User: Which surface of large ribosomal subunit protein bL21, from Acidobacteriota, does this nanobody cover?

Target: MTDYAIVQHGGKQYRVSPGDELNVERTERDLKAGDPLTFDHVMLISQGDDLRVGMPVVEGALVKTQVVNAHRGEKIIVFKKKRRKGYKRTQGHRQDYYRVRVESIEA

Starting binder: EVQLVESGGGLVQPGGSLTLSCAASGFSIENATLAWYRQAPGKKRELVAGIHISLQTDYADSVKGRFTISRDNAKNSVYLQMNSLRAEDTAVYYCAAFDLSIPSALVPLYWGQGTLVTVSS

Co-folded model of the target and the binder:
């Protein structure tokens, strides 16, 4: 079986394994490519034949990653026809992400 | 629509037994890690037991040897057999699922609405 962890970060849960790349919400500021980012809210670890489920977190467990790049708030297609009907709702339409590469699951 | 529905809660005397069931709909538990949590009045929610798709299990120390988690993928259900019940086991019991079926880093976490277990003489 492939080793993995489930981490909680920014209100979401992510499945991570060493070598994975994924986008995560920014909860830290001023990280750059190459900087470390550690997940310390590990909810579950599966390693070999071992399962550990957190209460709510697995005590002492960490997932280490490295930032690959940082995405600023951006928006692609925002040109909706608001002035015609106003069917649009609230627009917190911007997301800041780090792209990270998972280095290790340390338990 | 995804749902987890717990059943089997009720009033039981100390030393008694109950079996809780959790029926899943809207997804298959085949590729999910499942867990039971409980929350007593005025306390934080705590893990009771978890079971992986490989059938590996983990239990809170307070329930080891008394409770058994199991899954039946054909019935899309997870169970908690509770034996030698004590007053301290009184709580609302919640089923939870970490759905690993989606090939994505995001892992949906589903919760049931809970079933009340009262252990009282």
């Amino acid at each position: 079986m492939t080793d993995y962890a489930i981490v909680q970060h920014g209100g979401k849960q992510y499945r991570v394994s060493p070598g994975d790349e994924l986008n995560v919400e920014r909860t830290e500021r001023d990280l750059k490519a190459g900087d470390p980012l550690t997940f310390d809210h590990v909810m579950l670890i599966s390693q070999g034949d071992d399962l550990r489920v957190g209460m709510p977190v697995v005590e002492g467990a960490l997932v280490k990653t490295q930032v690959v790049n940082a995405h600023r708030g951006e928006k692609i297609i925002v040109f909706k026809k608001k002035r015609r009907k106003g069917y649009k709702r609230t627009q917190g339409h911007r997301q800041d992400y780090y792209r990270v590469r998972v280095e290790s699951i340390e338990a | 629509e995804v749902q987890l529905v717990e059943s089997g809660g009720g009033l039981v005397q100390p030393g008694g037994s109950l079996t809780l069931s959790c029926a899943a709909s809207g997804f298959s538990i085949e590729n999910a890690t499942l867990a039971w949590y409980r929350q007593a009045p005025g306390k934080k929610r705590e893990l009771v037991a978890g079971i992986h798709i490989s059938l590996q299990t983990d239990y809170a120390d307070s329930v080891k040897g008394r409770f058994t988690i199991s899954r039946d993928n054909a019935k899309n259900s997870v169970y908690l057999q509770m034996n030698s019940l004590r007053a301290e086991d009184t709580a609302v019991y919640y089923c939870a699922a970490f759905d690993l079926s989606i090939p994505s880093a995001l892992v949906p976490l589903y919760w049931g609405q809970g079933t009340l277990v009262t252990v009282s003489s």

Model: It covers mostly strands. The binder's CDR3 runs along target Lys12 to Arg15 and reaches a nonpolar patch of Ile6, Met43 and Leu44. CDR1 also meets Leu44, while CDR2 and the framework cover target Tyr4 and the stretch from Gly48 to Met55. Numbering is sequential along each chain, not by an antibody scheme. All structures and binding changes here are computed rather than measured.

User: Does the T33V variant hold on to the target more tightly?

Model: Seemingly yes, by a large predicted margin. In CDR1, both threonine and valine rest against target Leu44. Swapping a hydroxyl for a methyl keeps the shape and probably suits that nonpolar neighbour better. Binder Tyr37 also gains contact with target Met55, while binder Ile102 loses a backbone hydrogen bond to target Arg15. This candidate becomes the current lead, the basis for further edits.

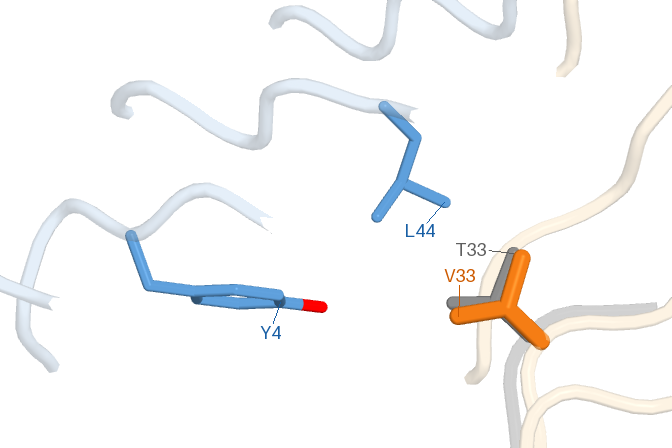
T33V is shown with the old side chain gray, the new one orange, and target Tyr4 and Leu44 blue. Here and below, any dashes link polar atoms that lie close in one sampled model; a bond that most other predictions lack is treated as absent in the text.

User: Can you tell me whether P103R damages the interface?

Model: No, predicted binding holds. Neither proline nor arginine makes lasting contact with the target from this CDR3 position, which may explain the tolerance. The edit is not kept.

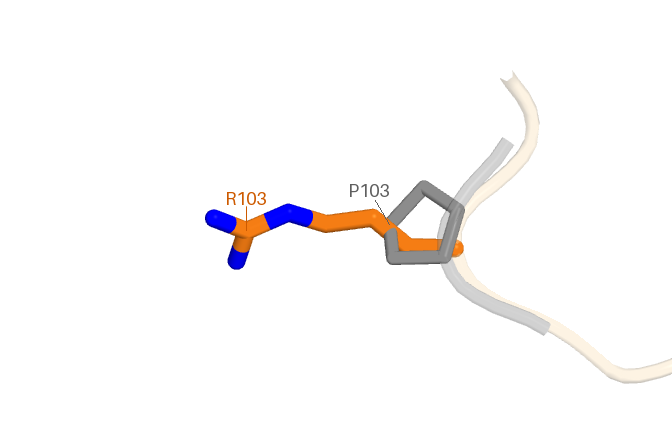
P103R is shown, with no target residue close enough to draw.

User: Is V33L a help, a hindrance, or neither?

Model: A predicted hindrance. Leucine still meets target Leu44 and also reaches Leu51, but binder Leu100 loses touch with target Tyr4. The longer side chain may nudge its neighbours out of place, so valine stays.

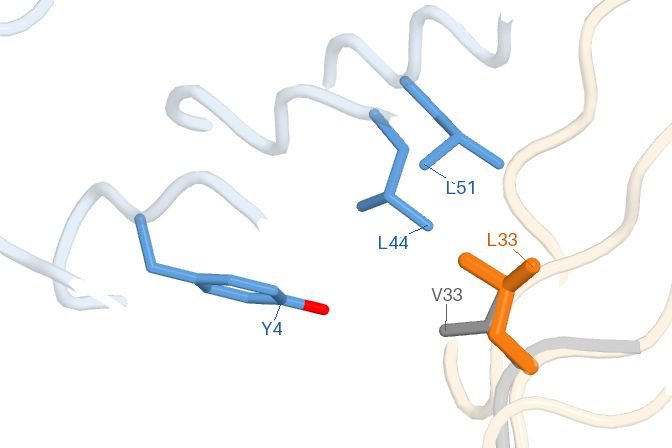
V33L appears with target Tyr4, Leu44 and Leu51.

User: Would F98I disrupt binding?

Model: Yes, modelled binding weakens. Phe98 in CDR3 lies against target Ile6 and Met43, whereas isoleucine only grazes Ile6 and Leu44. The ring probably fills this nonpolar patch more completely, and it is retained.

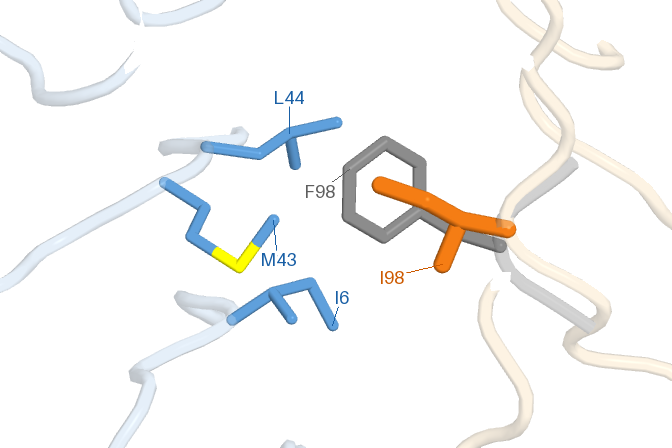
F98I appears with target Ile6, Met43 and Leu44.

User: What does A105F do to affinity?

Model: Nothing meaningful; computed affinity holds steady. This CDR3 residue keeps its main-chain hydrogen bond with target Arg15 and its contact with Leu22. The ring additionally reaches target Asp20, but binder Val107 loses contact with target Tyr14. The current lead is unchanged.

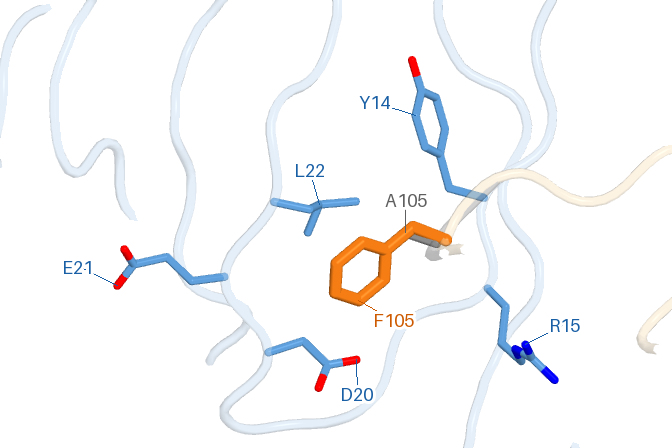
A105F is drawn with target Tyr14, Arg15, Asp20, Glu21 and Leu22.

User: What is the expected outcome of P108H?

Model: Binding is expected to stay about the same. Pro108 in CDR3 only brushes target Gln13, and histidine finds no stable partner, so little seems to be at stake. The edit is set aside.

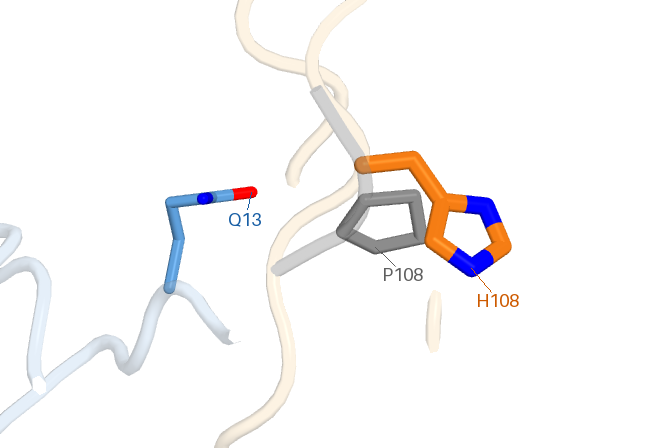
P108H is drawn with target Gln13.

User: Does the L100I variant grip the target more tightly?

Model: Seemingly not; its predicted grip loosens. Leu100 in CDR3 leans on target Tyr4. Isoleucine gives up that contact, though its backbone hydrogen-bonds to target Arg15. Branching nearer the backbone may fit the tyrosine ring less well, and leucine stays.

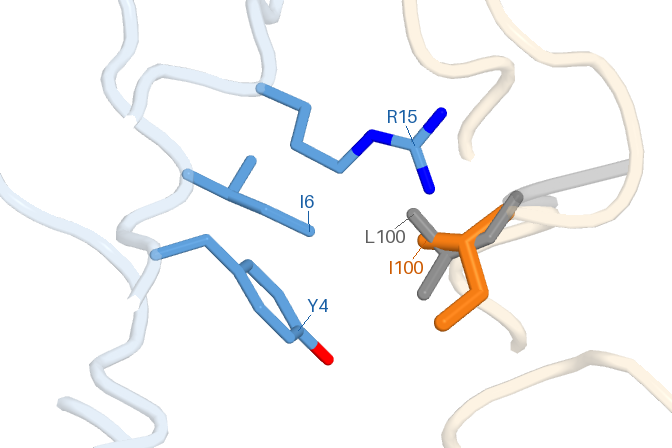
L100I is shown with target Tyr4, Ile6 and Arg15.

User: Can you tell me whether H52V damages the interface?

Model: Yes, binding is predicted to suffer. His52 in CDR2 hydrogen-bonds to target Tyr4 and touches Leu51. Valine preserves only the nonpolar contact, suggesting that the hydrogen bond matters. The candidate is dropped.

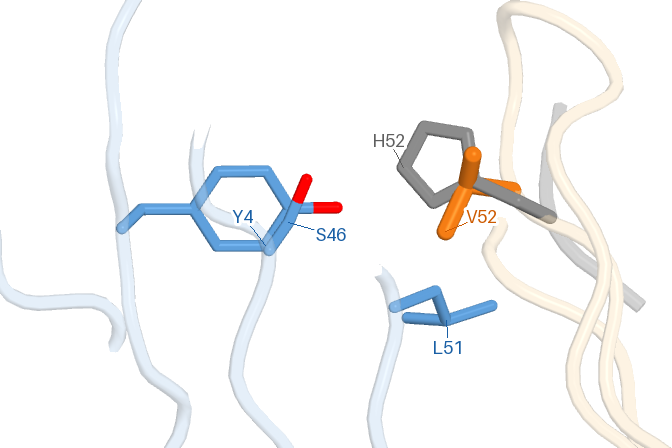
H52V is shown with target Tyr4, Ser46 and Leu51.

User: What is your verdict on Q56K: help, hindrance, or neither?

Model: A help, by prediction. Gln56 in CDR2 lies along target Asp49 and Asp50, hydrogen-bonding to the Asp49 backbone. Lysine instead bonds to target Ser46 and the backbones of Gly48 and Asp50, and extends the packing to Leu51. Its long, positively charged side chain plausibly suits this acidic turn. Q56K joins T33V in the current lead.

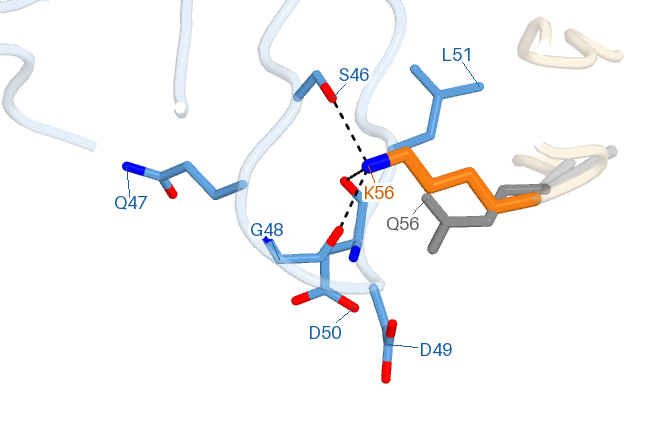
Q56K appears with target residues Ser46 through Leu51.

User: Would H52N+A105T+V107N disrupt binding?

Model: Yes, modelled binding is severely disrupted. Binder Asn52 lacks the hydrogen bond to target Tyr4, and binder Thr105 lets go of target Arg15 and Leu22. In CDR3, Asn107 still hydrogen-bonds to target Gln13, but loses valine's backbone pairing there and its packing against Gln13, Tyr14 and Arg15. No single edit can take the blame, and none is kept.

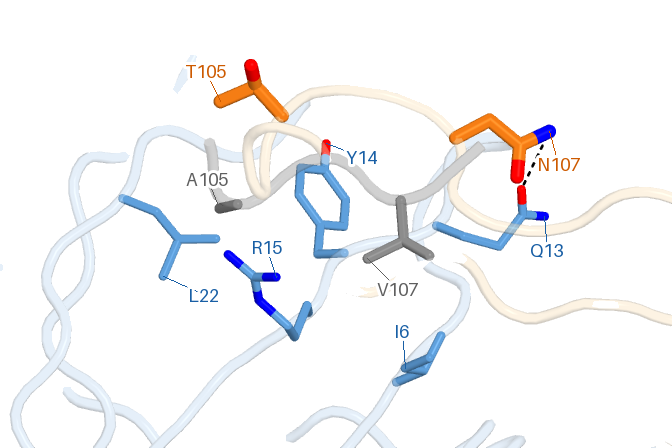
V107N and A105T appear with target Ile6, Gln13, Tyr14, Arg15 and Leu22.

User: What does L109Q do to affinity?

Model: It sharply lowers predicted affinity. Leu109 in CDR3 sits against target Gln13. With glutamine, the binder cannot be placed reliably on the target, so there are no new contacts to explain the drop. Leucine stays.

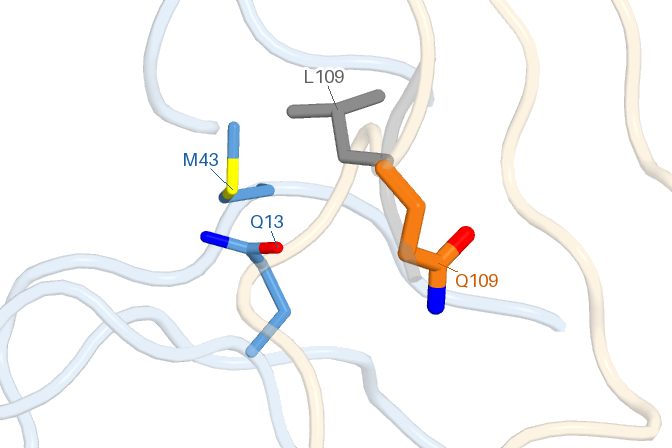
L109Q is laid onto the earlier design's pose, with target Gln13 and Met43.

User: What is the expected outcome of H52L?

Model: Greatly diminished binding is expected. Leucine keeps contact with target Leu51 but cannot hydrogen-bond to Tyr4. Binder Lys56 also loses its bonds to target Ser46 and the Asp50 backbone, so the disturbance may spread through CDR2. The current lead stands.

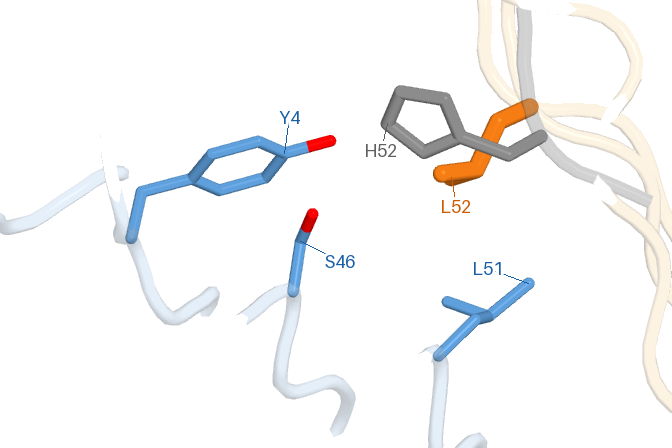
H52L is drawn with target Tyr4, Ser46 and Leu51.

User: Does the A105G variant hold on more tightly?

Model: Seemingly not; its computed grip stays similar. Glycine gives up alanine's contact with target Leu22 but keeps the main-chain bond with Arg15, suggesting that the side-chain contact is dispensable. The edit is not adopted.

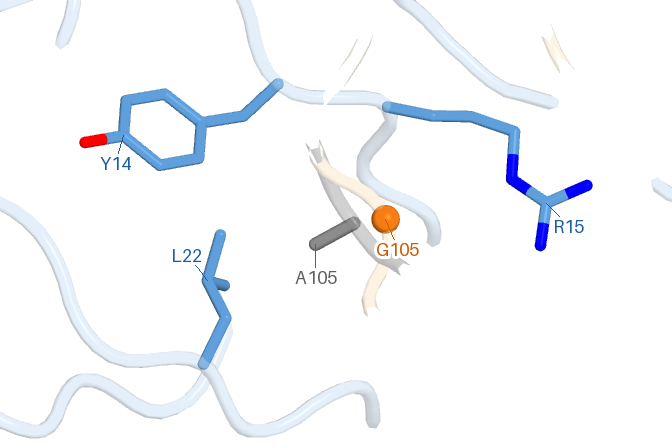
A105G is drawn with target Tyr14, Arg15 and Leu22.

User: Can you tell me whether E30S+A105N+P108S damages the interface?

Model: No, it is predicted to benefit binding. Binder Asn105 keeps alanine's contacts and adds hydrogen bonds to target Asp20 and the Arg15 backbone. Position 30 in CDR1 has no consistent target partner before or after, binder Ser108 loses proline's faint touch on target Gln13, and binder Leu109 also leaves Gln13. The new bonds are a plausible cause, but no candidate isolates them. All three edits enter the current lead.

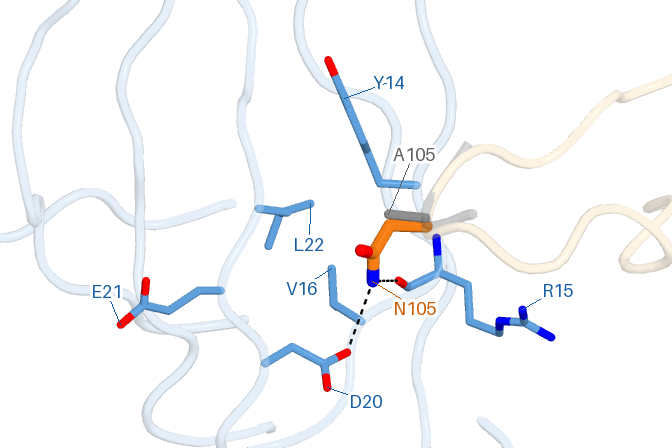
A105N is shown with nearby target residues, including Arg15, Asp20 and Leu22.

User: Is H52I a help, a hindrance, or neither?

Model: A major hindrance in the predictions. Isoleucine touches target Leu51 but lacks histidine's bond to Tyr4. Binder Phe98 and Leu100 also lose contact with target Leu44 and Tyr4, respectively, so histidine may help seat CDR3 too. It stays.

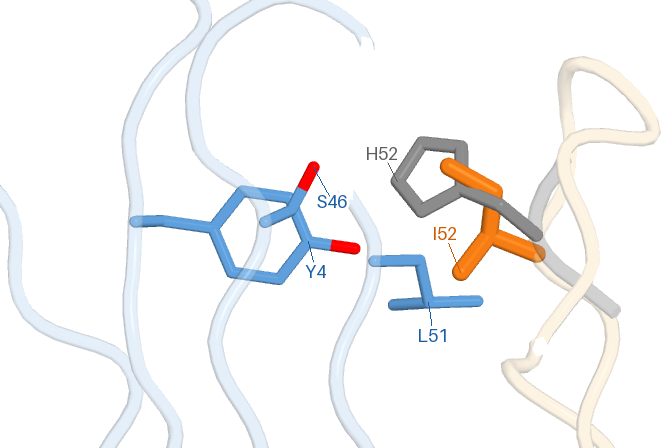
H52I is shown with target Tyr4, Ser46 and Leu51.

User: Would G50P disrupt binding?

Model: Yes, computed binding falls steeply. Gly50 in CDR2 only skims target Leu51 and Val53. Proline presses against both, but binder Asp58 loses contact with target Leu51 and Arg52, and binder Lys56 stops packing against target Asp50. The rigid ring may crowd the site or distort the binder's strand. Glycine is retained.

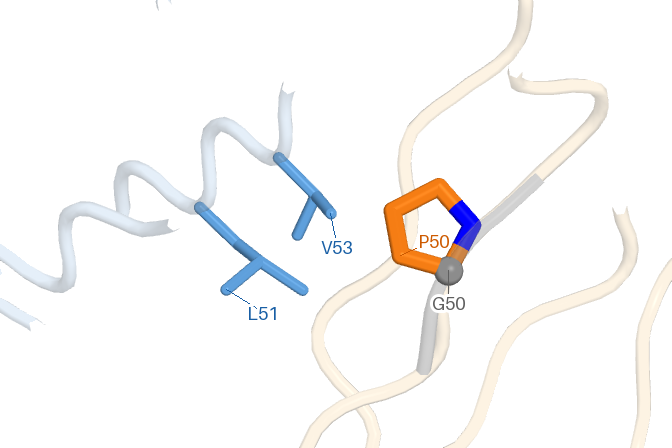
G50P appears with target Leu51 and Val53.

User: What does V33F do to affinity?

Model: It greatly lowers modelled affinity. Phenylalanine reaches beyond target Leu44 to Leu51 and Val53, while binder Tyr37 loses its hydrogen bond to the target Gly54 backbone and binder Asp58 shifts partners. As with leucine, extra bulk seems to unsettle the surrounding fit. Valine stays.

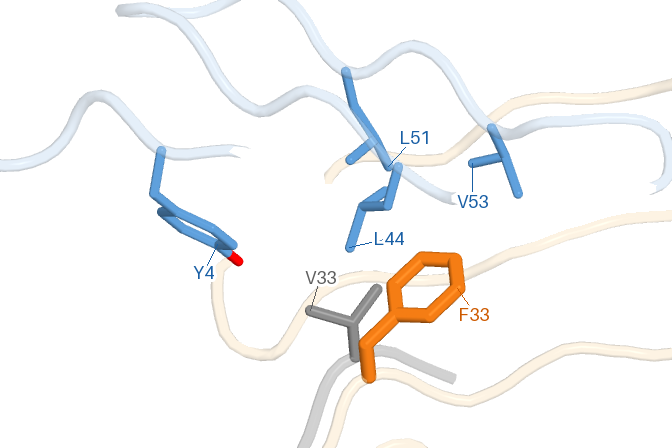
V33F appears with target Tyr4, Leu44, Leu51 and Val53.

User: What is the expected outcome of H52L, now that the current lead includes E30S+A105N+P108S?

Model: Much weaker binding is expected again. Contact with target Leu51 survives, but the bond to Tyr4 goes. Binder Lys56 trades its bonds to target Ser46, Gly48 and Asp50 for bonding to the Asp49 backbone. The added edits do not appear to compensate, and the candidate is dropped.

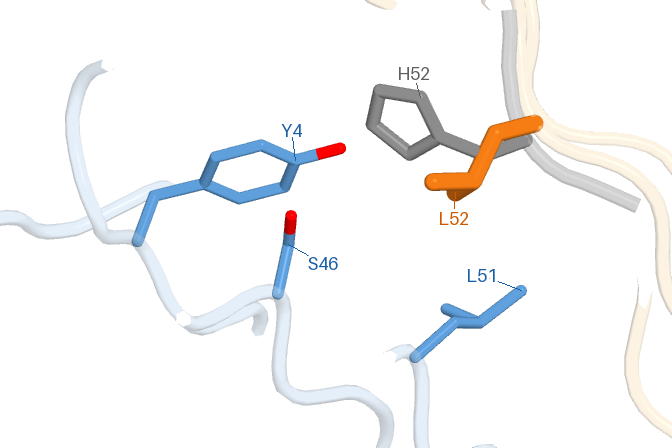
H52L is pictured with target Tyr4, Ser46 and Leu51.

User: Does the V107W variant hold on more tightly?

Model: Seemingly not; its predicted grip loosens drastically. Binder Val107 nestles among target Ile6, Gln13, Tyr14 and Arg15, pairing backbones with Gln13. Tryptophan may be too large for that space, but the candidate has no dependable bound arrangement, so the cause is uncertain. The edit is rejected.

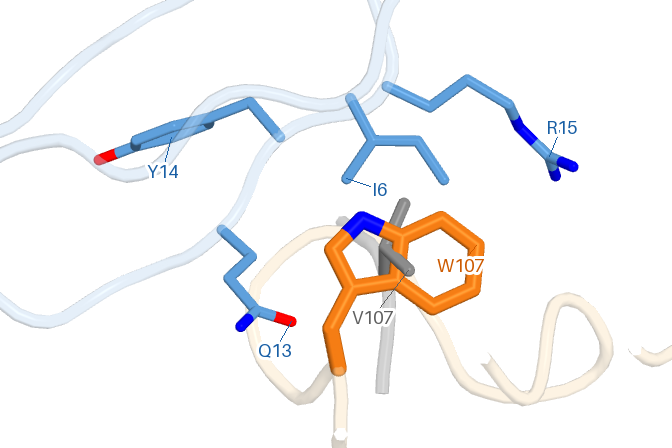
V107W is pictured with target Ile6, Gln13, Tyr14 and Arg15.

User: Which candidate ranks best overall?

Model: The one carrying E30S+T33V+Q56K+A105N+P108S. It is predicted to bind far better than the start, with a confidently modelled interface.

Its sequence: EVQLVESGGGLVQPGGSLTLSCAASGFSISNAVLAWYRQAPGKKRELVAGIHISLKTDYADSVKGRFTISRDNAKNSVYLQMNSLRAEDTAVYYCAAFDLSIPSNLVSLYWGQGTLVTVSS

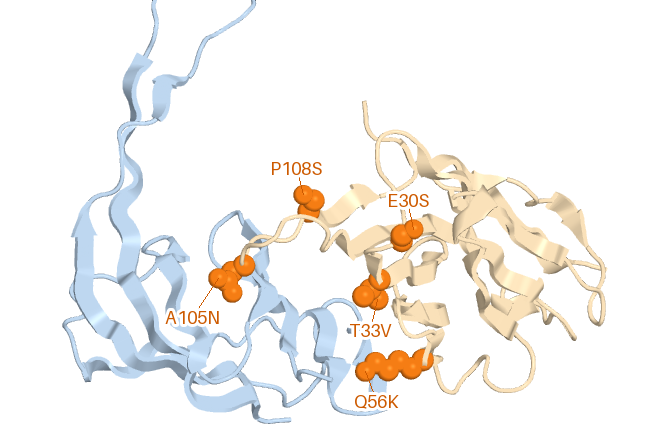
The final complex shows the target in pale blue and the binder in pale orange, with side chains that differ from the start as orange spheres.

User: What does this target want from a binder?

Model: The predictions favor closely fitted nonpolar side chains on the binder: Val33 against target Leu44, Phe98 over target Ile6, Met43 and Leu44, Leu100 against target Tyr4, and Val107 along the target's Gln13 strand. Around these, they favor binder His52 for its hydrogen bond to target Tyr4, and binder Lys56 at the target's acidic turn.

Binder position 105 tolerates several sizes when its backbone pairing with target Arg15 survives. Asparagine there adds hydrogen bonds, though its predicted benefit appears only in combination. Binder positions 103 and 108 seem permissive.

The predictions argue against bulk at binder positions 33 and 107, proline at 50, aliphatic replacements at 52, isoleucine at 98 or 100, and glutamine at 109. Above all, they favor side chains that fit their site without displacing neighbouring contacts.